The target is the bacterial small ribosomal subunit protein bS20.

Target sequence: MPLHGSAAKRHRQSEKRRLRNKMVKTRVRSSTRRFLEFVDEKAGEEAQNQYREVSSLLDRAVSKGVLHKNTAARKKRRLHKMLVSLR

Starting nanobody, numbered sequentially along the chain: QVQLQESGGGLVQAGGSLRLSCAASGTHIILLNVGWYRQAPGKERELVAGIWFFRPRKYADSVKSRFTISRDNAKNTVYLQMNSLKPEDTAVYYCAANSFLLLRQRYWGQGTQVTVSS

The two are predicted to dock like this:
Amino acid sequence: MPLHGSAAKRHRQSEKRRLRNKMVKTRVRSSTRRFLEFVDEKAGEEAQNQYREVSSLLDRAVSKGVLHKNTAARKKRRLHKMLVSLR
Amino acid sequence: QVQLQESGGGLVQAGGSLRLSCAASGTHIILLNVGWYRQAPGKERELVAGIWFFRPRKYADSVKSRFTISRDNAKNTVYLQMNSLKPEDTAVYYCAANSFLLLRQRYWGQGTQVTVSS
Repeated sequence: MPLHGSAAKRHRQSEKRRLRNKMVKTRVRSSTRRFLEFVDEKAGEEAQNQYREVSSLLDRAVSKGVLHKNTAARKKRRLHKMLVSLR
Repeated sequence: QVQLQESGGGLVQAGGSLRLSCAASGTHIILLNVGWYRQAPGKERELVAGIWFFRPRKYADSVKSRFTISRDNAKNTVYLQMNSLKPEDTAVYYCAANSFLLLRQRYWGQGTQVTVSS
């Protein structure tokens, strides 16, 4: 539904932020999936490299306010535990 | 691609023990949420025990303290140690798993018969 004036401007800005946050979360999810695929293949070096990528994306997502610090920290610990268990 | 193979069933007298094995192939066991289920004749299949990488193990009330689920990552195998067996534990036991990668796909073994005589 169309909005007018300052209400329309606030709606467009809110929608842009929503879409950016979704894209950041999708990138974290995709990178995590790739990590799990390397674990499944028992590809330890590749899994380790991909863990670093996921960790970096999580840190950036926290910096952008997309994820809570505690959520990112928990996910990093759980994926690292999985990486260590592969070895 | 993922296949589960149960073994370790058989005939045992009440009070005895058995260890069931669920060997996985086609994927690493740490990527699976694994459960042991059983089905007695004329009854519905029920969860007996579950093992998850990130969550505590779970047991049906009827088997608590008698059964133990465990995982051996090197052998890609989940075990169900069944102690103090009772005639009512008689059933076909199945292992089943869901993958972290494909959460809507469930894989089943073909089952192993456990018969507990009085």

All structures and outcomes described here come from computational prediction, and none from experiment.

## Round 1: I30L/L31K

In the binder's CDR1, I30 rests against target V39, and L31 against target V39, D40 and M82. With I30L/L31K, the predicted association with the target seems to deteriorate, so the starting design remains the incumbent. The variant cannot be placed reliably. A charged lysine plausibly suits the nonpolar V39 and M82 poorly, although I30L may also contribute.

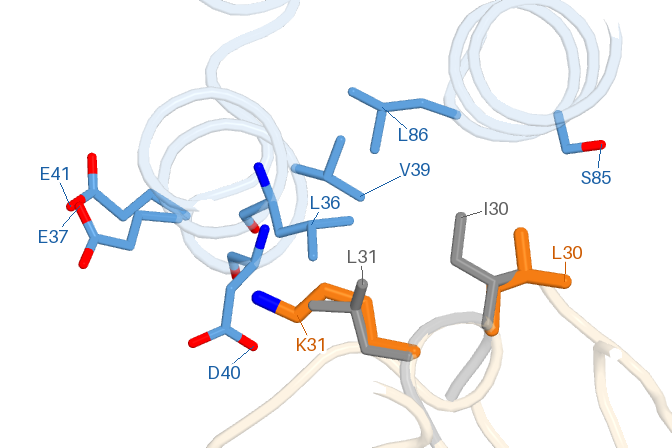
I30L/L31K overlaid on the earlier pose near target L36, V39 and D40, with old side chains gray, new ones orange and target residues blue. Only one of the repeated predictions is pictured each time, with dashes for its possible hydrogen bonds; the text follows the consensus of the predictions, so the two can differ.

## Round 2: H28S/W52T/L101S

Binder H28 makes a backbone hydrogen bond to target D40 and touches K42. W52 in CDR2 has no consistent partner, while L101 in CDR3 lies against target E37 and D40 and makes a backbone hydrogen bond to R33. Seemingly, the H28S/W52T/L101S variant's predicted affinity is lower than the incumbent's. No dependable pose emerges. Serines can still form backbone bonds, so lost side-chain bulk is a likelier cause.

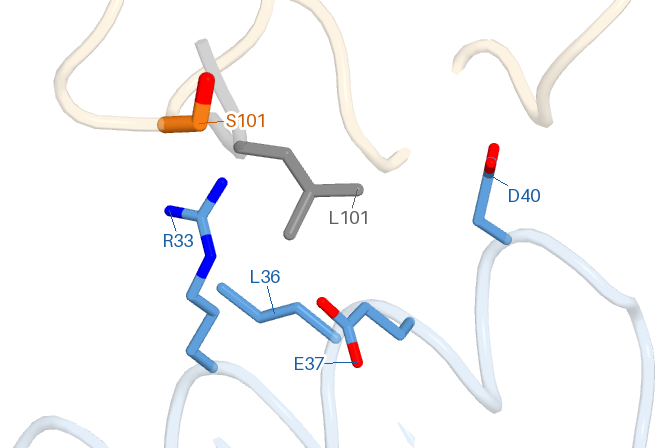
L101S overlaid on the earlier pose beside target R33, L36, E37 and D40.

## Round 3: L31G/F100I

Binder L31 and F100, from CDR1 and CDR3, both meet target M82. For the L31G/F100I variant, modelled binding probably deteriorates, and the starting design stays. Its placement is uncertain. Removing one side chain and shrinking the other may leave the methionine poorly covered.

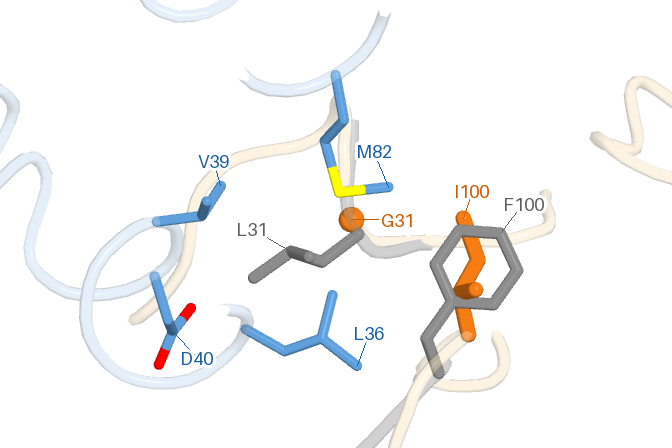
L31G/F100I overlaid on the earlier pose with target L36, V39, D40 and M82.

## Round 4: H28I/L102Y

Binder H28 sits by target D40 and K42, whereas L102 in CDR3 makes no lasting contact. With H28I/L102Y, the predicted association seems to improve greatly, and this variant becomes the incumbent.

I28 keeps the backbone bond to target D40 and lies against V39, D40 and K42. Y102 gains a hydrogen bond to D40, which leucine's side chain cannot offer. Both the added nonpolar contact and the new polar one could help, and their shares cannot be separated here.

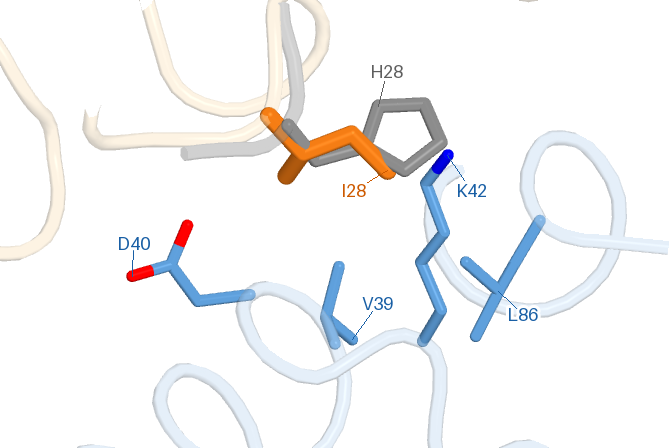
H28I among target V39, D40, K42 and L86.

## Round 5: I30G/F53L

Binder I30 touches target V39, and F53 in CDR2 lies across target K81, M82 and S85. Seemingly, the I30G/F53L variant's computed affinity is far lower than the incumbent's, and the pair is set aside. No trustworthy pose is found. Both replacements remove nonpolar surface, which this version of the binder, with I28, may be unable to spare.

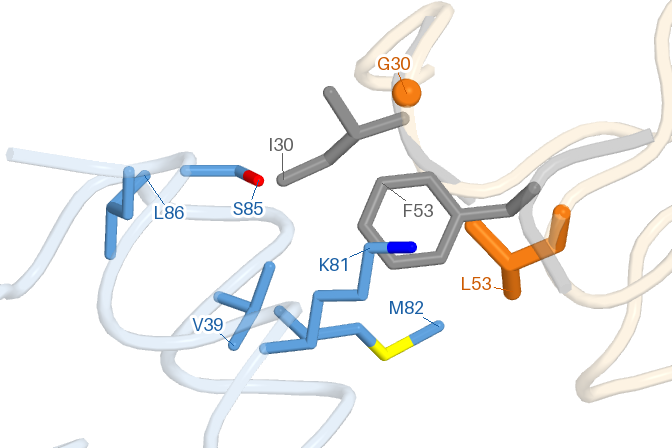
I30G/F53L overlaid on the earlier pose near target V39, K81, M82 and S85.

## Round 6: I28R/F54L

Binder I28 meets target V39, D40 and K42, while F54 in CDR2 rests on target R78 and M82. For the I28R/F54L variant, predicted binding probably deteriorates sharply, leaving the incumbent in place. The complex is poorly defined. Arginine could pair with D40 but also brings positive charge close to K42, and leucine lacks the flat ring that suits arginine and methionine neighbors.

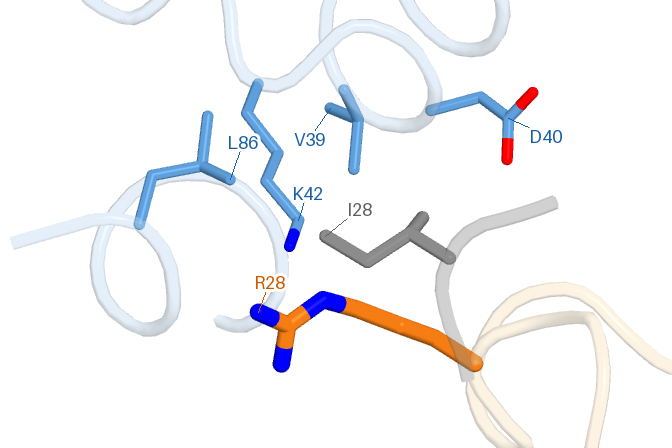
I28R beside target V39, D40, K42 and L86.

## Round 7: I28H/I30G/F53L

Binder I28 lies by target V39, D40 and K42, I30 by V39, and F53 by K81, M82 and S85. With I28H/I30G/F53L, the modelled association seems to improve. This becomes the incumbent, with Y102 carried along.

H28 keeps the contacts and backbone bond of I28, reaches target L86 and hydrogen-bonds to S85. G30 only grazes target M82 and S85, and L53 makes a backbone hydrogen bond to K81. Binder framework residue N73 gains a hydrogen bond to the backbone of target S85, while Y102 loses its bond to D40.

This variant differs from that of round 5 only at position 28, so histidine is what makes the difference alongside G30 and L53. The smaller residues may let the binder settle against S85, where histidine can form a side-chain hydrogen bond and isoleucine cannot.

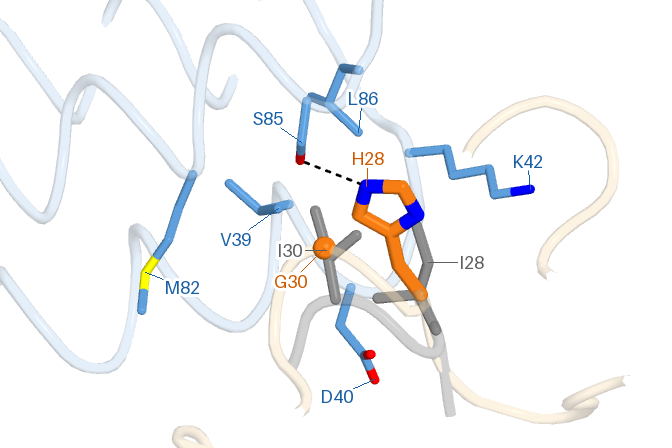
I28H/I30G with target V39, D40, K42, M82, S85 and L86.

## Round 8: H28P/Y102A

Binder H28 now spans target V39, D40, K42, S85 and L86, and Y102 just brushes D40. Seemingly, the H28P/Y102A variant's predicted affinity is much lower than the incumbent's, so it is dropped. No clear pose forms. Proline has neither a backbone NH nor a polar side chain, and it restricts the loop, which could disrupt the bonds to D40 and S85. The cost of Y102A alone is unknown.

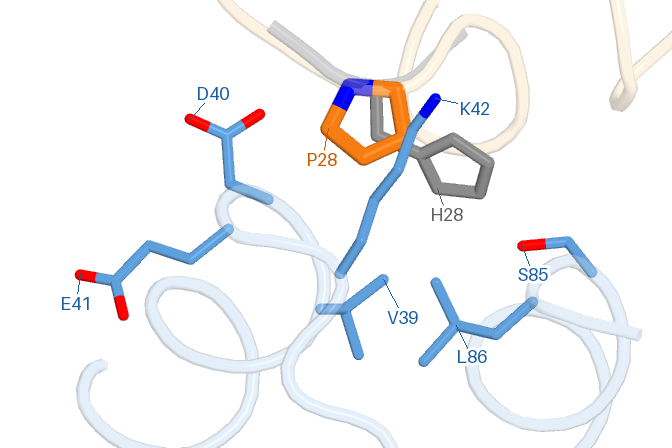
H28P overlaid on the earlier pose near target D40, K42, S85 and L86.

## Round 9: F54W/Y102N

Binder F54 rests against target R78, K81 and M82, and Y102 is at the fringe of D40. For the F54W/Y102N variant, computed binding probably deteriorates markedly, and the incumbent stays.

The binder shifts. W54 meets target T32, K75 and L79 and makes a backbone hydrogen bond to R74, while N102 has no steady partner. Binder L53 gains a backbone bond to target R78 and F100 reaches L36, but H28 no longer lies against D40, K42 or L86. The larger ring may not fit the original site, and the new contacts apparently fail to repay those lost by CDR1.

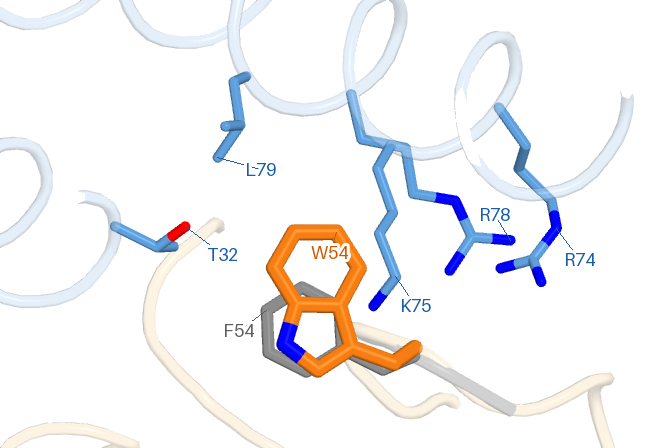
F54W near target T32, R74, K75, R78 and L79, with the old binder overlaid on the new pose.

## Round 10: L53A/L101F

Binder L53 makes a backbone bond to target K81, and L101 lies along target R33, E37 and D40. With L53A/L101F, the predicted association seems to deteriorate severely, and neither replacement is kept. The pose is unresolved. Alanine could retain a backbone bond, so crowding of the target helix by F101 is one possibility, though L53 may also support its own loop.

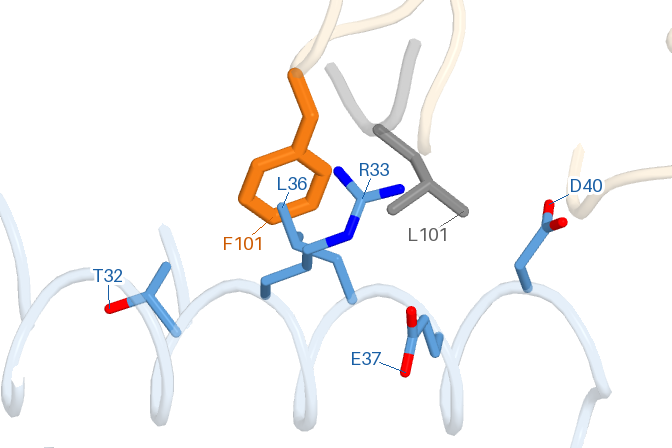
L101F overlaid on the earlier pose beside target R33, L36, E37 and D40.

## Round 11: H28I/R55E/N98K

Binder H28 hydrogen-bonds to target D40 and S85, while R55 in CDR2 and N98 in CDR3 have no regular target contact. Seemingly, the H28I/R55E/N98K variant's modelled affinity is far below the incumbent's. It has no reliable placement and is discarded. This is the round 5 sequence with two charge changes added, so the result fits a preference for histidine when G30 and L53 are present.

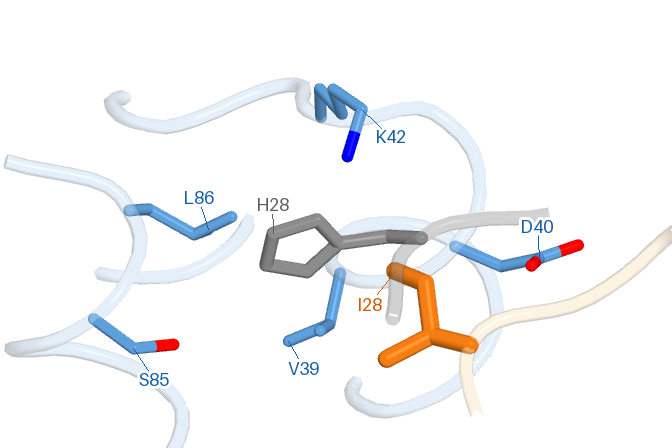
H28I with target V39, D40, K42, S85 and L86.

## Round 12: G30H/F54D/F100V

Binder G30 skims target M82 and S85, F54 covers R78, K81 and M82, and F100 also meets M82. For the G30H/F54D/F100V variant, predicted binding probably deteriorates greatly, so the incumbent stands. No settled pose appears. Aspartate might complement R78 and K81, but M82 loses both aromatic partners, and H30 may crowd the space that glycine leaves.

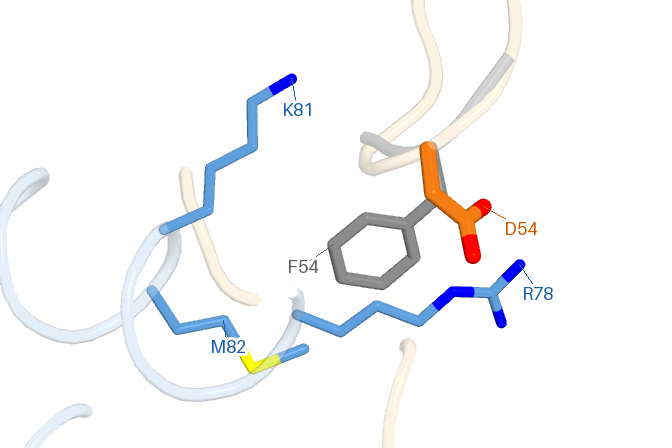
F54D overlaid on the earlier pose by target R78, K81 and M82.

## Round 13: L31W/L53Y

Binder L31 nestles among target L36, V39, D40 and M82, and L53 bonds through the backbone to K81. With L31W/L53Y, the computed association seems to deteriorate steeply, and the variant is rejected. Its position on the target is uncertain. Tryptophan may be too large for the spot leucine fills, and tyrosine restores bulk at 53 that this arrangement may no longer accommodate.

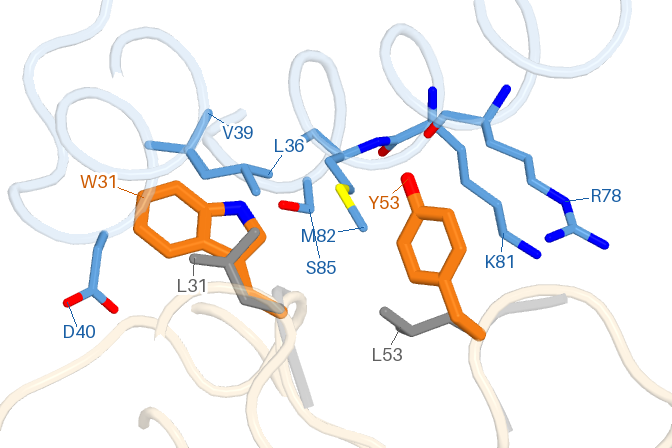
L31W/L53Y overlaid on the earlier pose near target L36, V39, K81 and M82.

## Round 14: F54V/L101I/Y102T

Binder F54 contacts target R78, K81 and M82, L101 contacts R33, E37 and D40, and Y102 lightly touches D40. Seemingly, the F54V/L101I/Y102T variant's predicted affinity is much lower than that of the incumbent, which is retained. No convincing pose results. All three new residues branch close to the backbone, which may strain the loops, and valine reaches less far than phenylalanine.

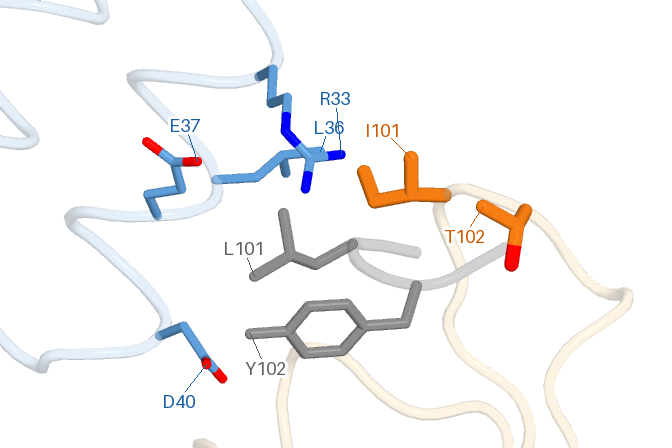
L101I/Y102T overlaid on the earlier pose with target R33, L36, E37 and D40.

## Round 15: L53E/F54G/Y102G

Binder L53 and F54 face the target helix bearing R78, K81 and M82, and Y102 is on the edge of D40. For the L53E/F54G/Y102G variant, modelled binding probably deteriorates heavily, and nothing is carried forward. The binder cannot be positioned with confidence. Any attraction between glutamate and K81 seems too little to offset losing the F54 ring and loosening two loops with glycine.

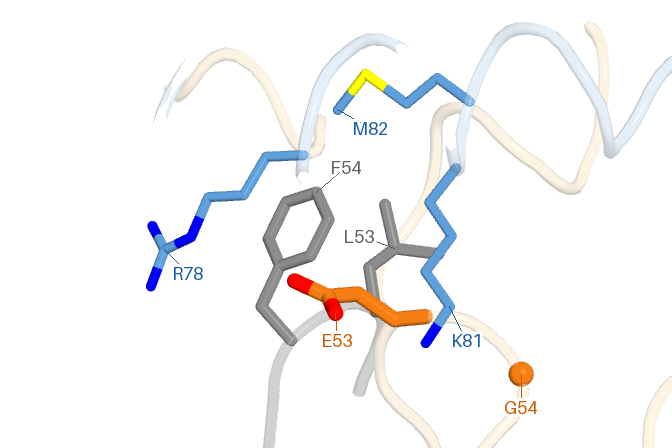
L53E/F54G overlaid on the earlier pose against target R78, K81 and M82.

## Round 16: T27L/L31R

Binder T27 in CDR1 hydrogen-bonds to target D40, and L31 sits among L36, V39, D40 and M82. With T27L/L31R, the predicted association seems to deteriorate sharply, so the incumbent holds. The pose is indeterminate. Leucine lacks threonine's hydroxyl, and arginine, like lysine in round 1, puts a charge into a mostly nonpolar site. Either could be responsible.

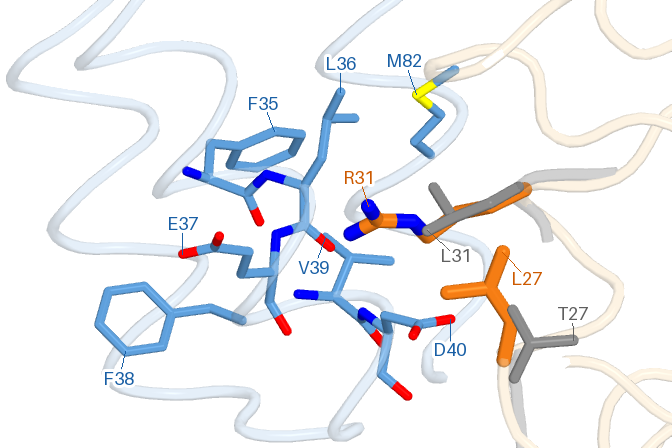
T27L/L31R overlaid on the earlier pose near target L36, V39, D40 and M82.

## Round 17: H28S/L31I/L101S

Binder H28 reaches from target V39 to L86, L31 meets L36, V39, D40 and M82, and L101 lines R33, E37 and D40. Seemingly, the H28S/L31I/L101S variant's computed affinity is far lower than the incumbent's, and it is not adopted. No firm pose emerges. The serines recur from round 2 and probably leave gaps, so little can be concluded about the milder L31I.

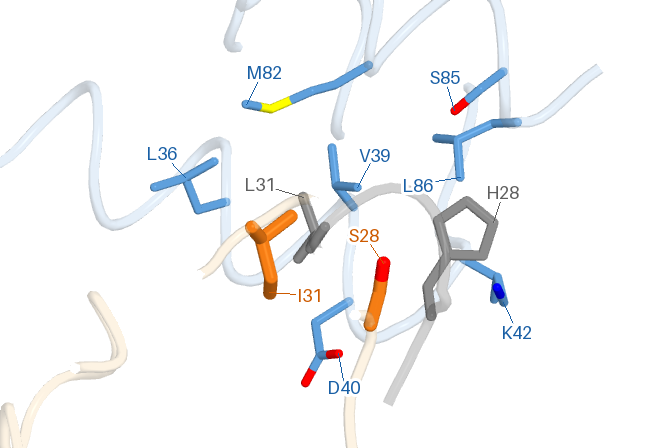
H28S/L31I among target L36, V39, D40, K42, M82 and S85.

## Round 18: T27D/F100Y

Binder T27 hydrogen-bonds to target D40, and F100 leans on target M82. For the T27D/F100Y variant, predicted binding probably deteriorates greatly, and the incumbent is unchanged. The complex remains ill defined. D27 would face another negative charge at D40, and tyrosine may push a hydroxyl into nonpolar surroundings.

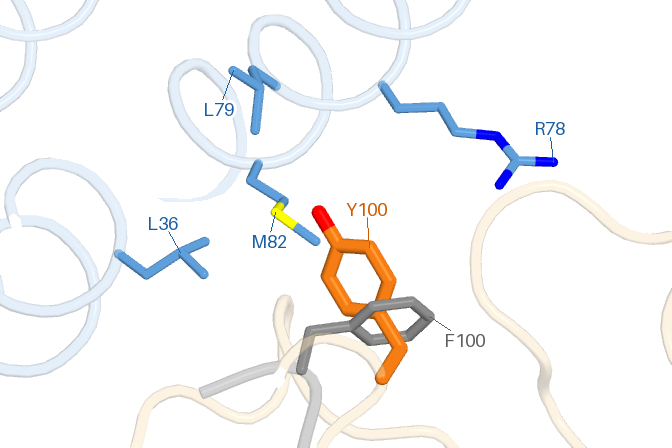
F100Y overlaid on the earlier pose near target L36, R78, L79 and M82.

## The resulting design

The best design overall is that of round 7, which differs from the start by I30G/F53L/L102Y. Its predicted binding is far better than the starting nanobody's, and its interface is modelled with confidence.

Final sequence: QVQLQESGGGLVQAGGSLRLSCAASGTHIGLLNVGWYRQAPGKERELVAGIWLFRPRKYADSVKSRFTISRDNAKNTVYLQMNSLKPEDTAVYYCAANSFLYLRQRYWGQGTQVTVSS

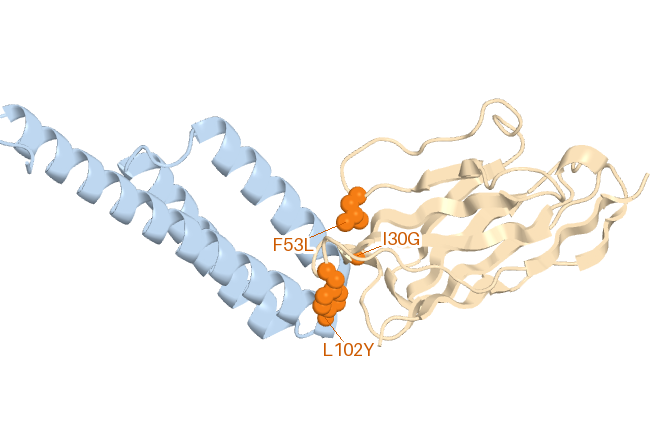
The whole final complex, with the target pale blue, the binder pale orange and side chains that differ from the start as orange spheres.

## What this target wants

The predictions favor nonpolar cover for target L36, V39 and M82, supplied by leucine at binder position 31 and phenylalanines at 54 and 100, with leucine at 101 along target R33, E37 and D40. Around this core they favor neutral hydrogen-bonding residues: binder T27 for target D40, H28 for D40 and S85, and framework N73 for S85. Binder G30 and L53 are favored with H28 but not with I28. Y102 arrives with the largest predicted gain and is worth keeping, although its final contact is slight and does not explain a benefit.

The predictions disfavor variants with charge or a large size change at binder position 31, loss of phenylalanine at 54 or 100, loss of threonine at 27, serine, proline or arginine at 28, or a differently shaped residue at 101. Every round changes several residues, so these cautions describe combinations more securely than single replacements.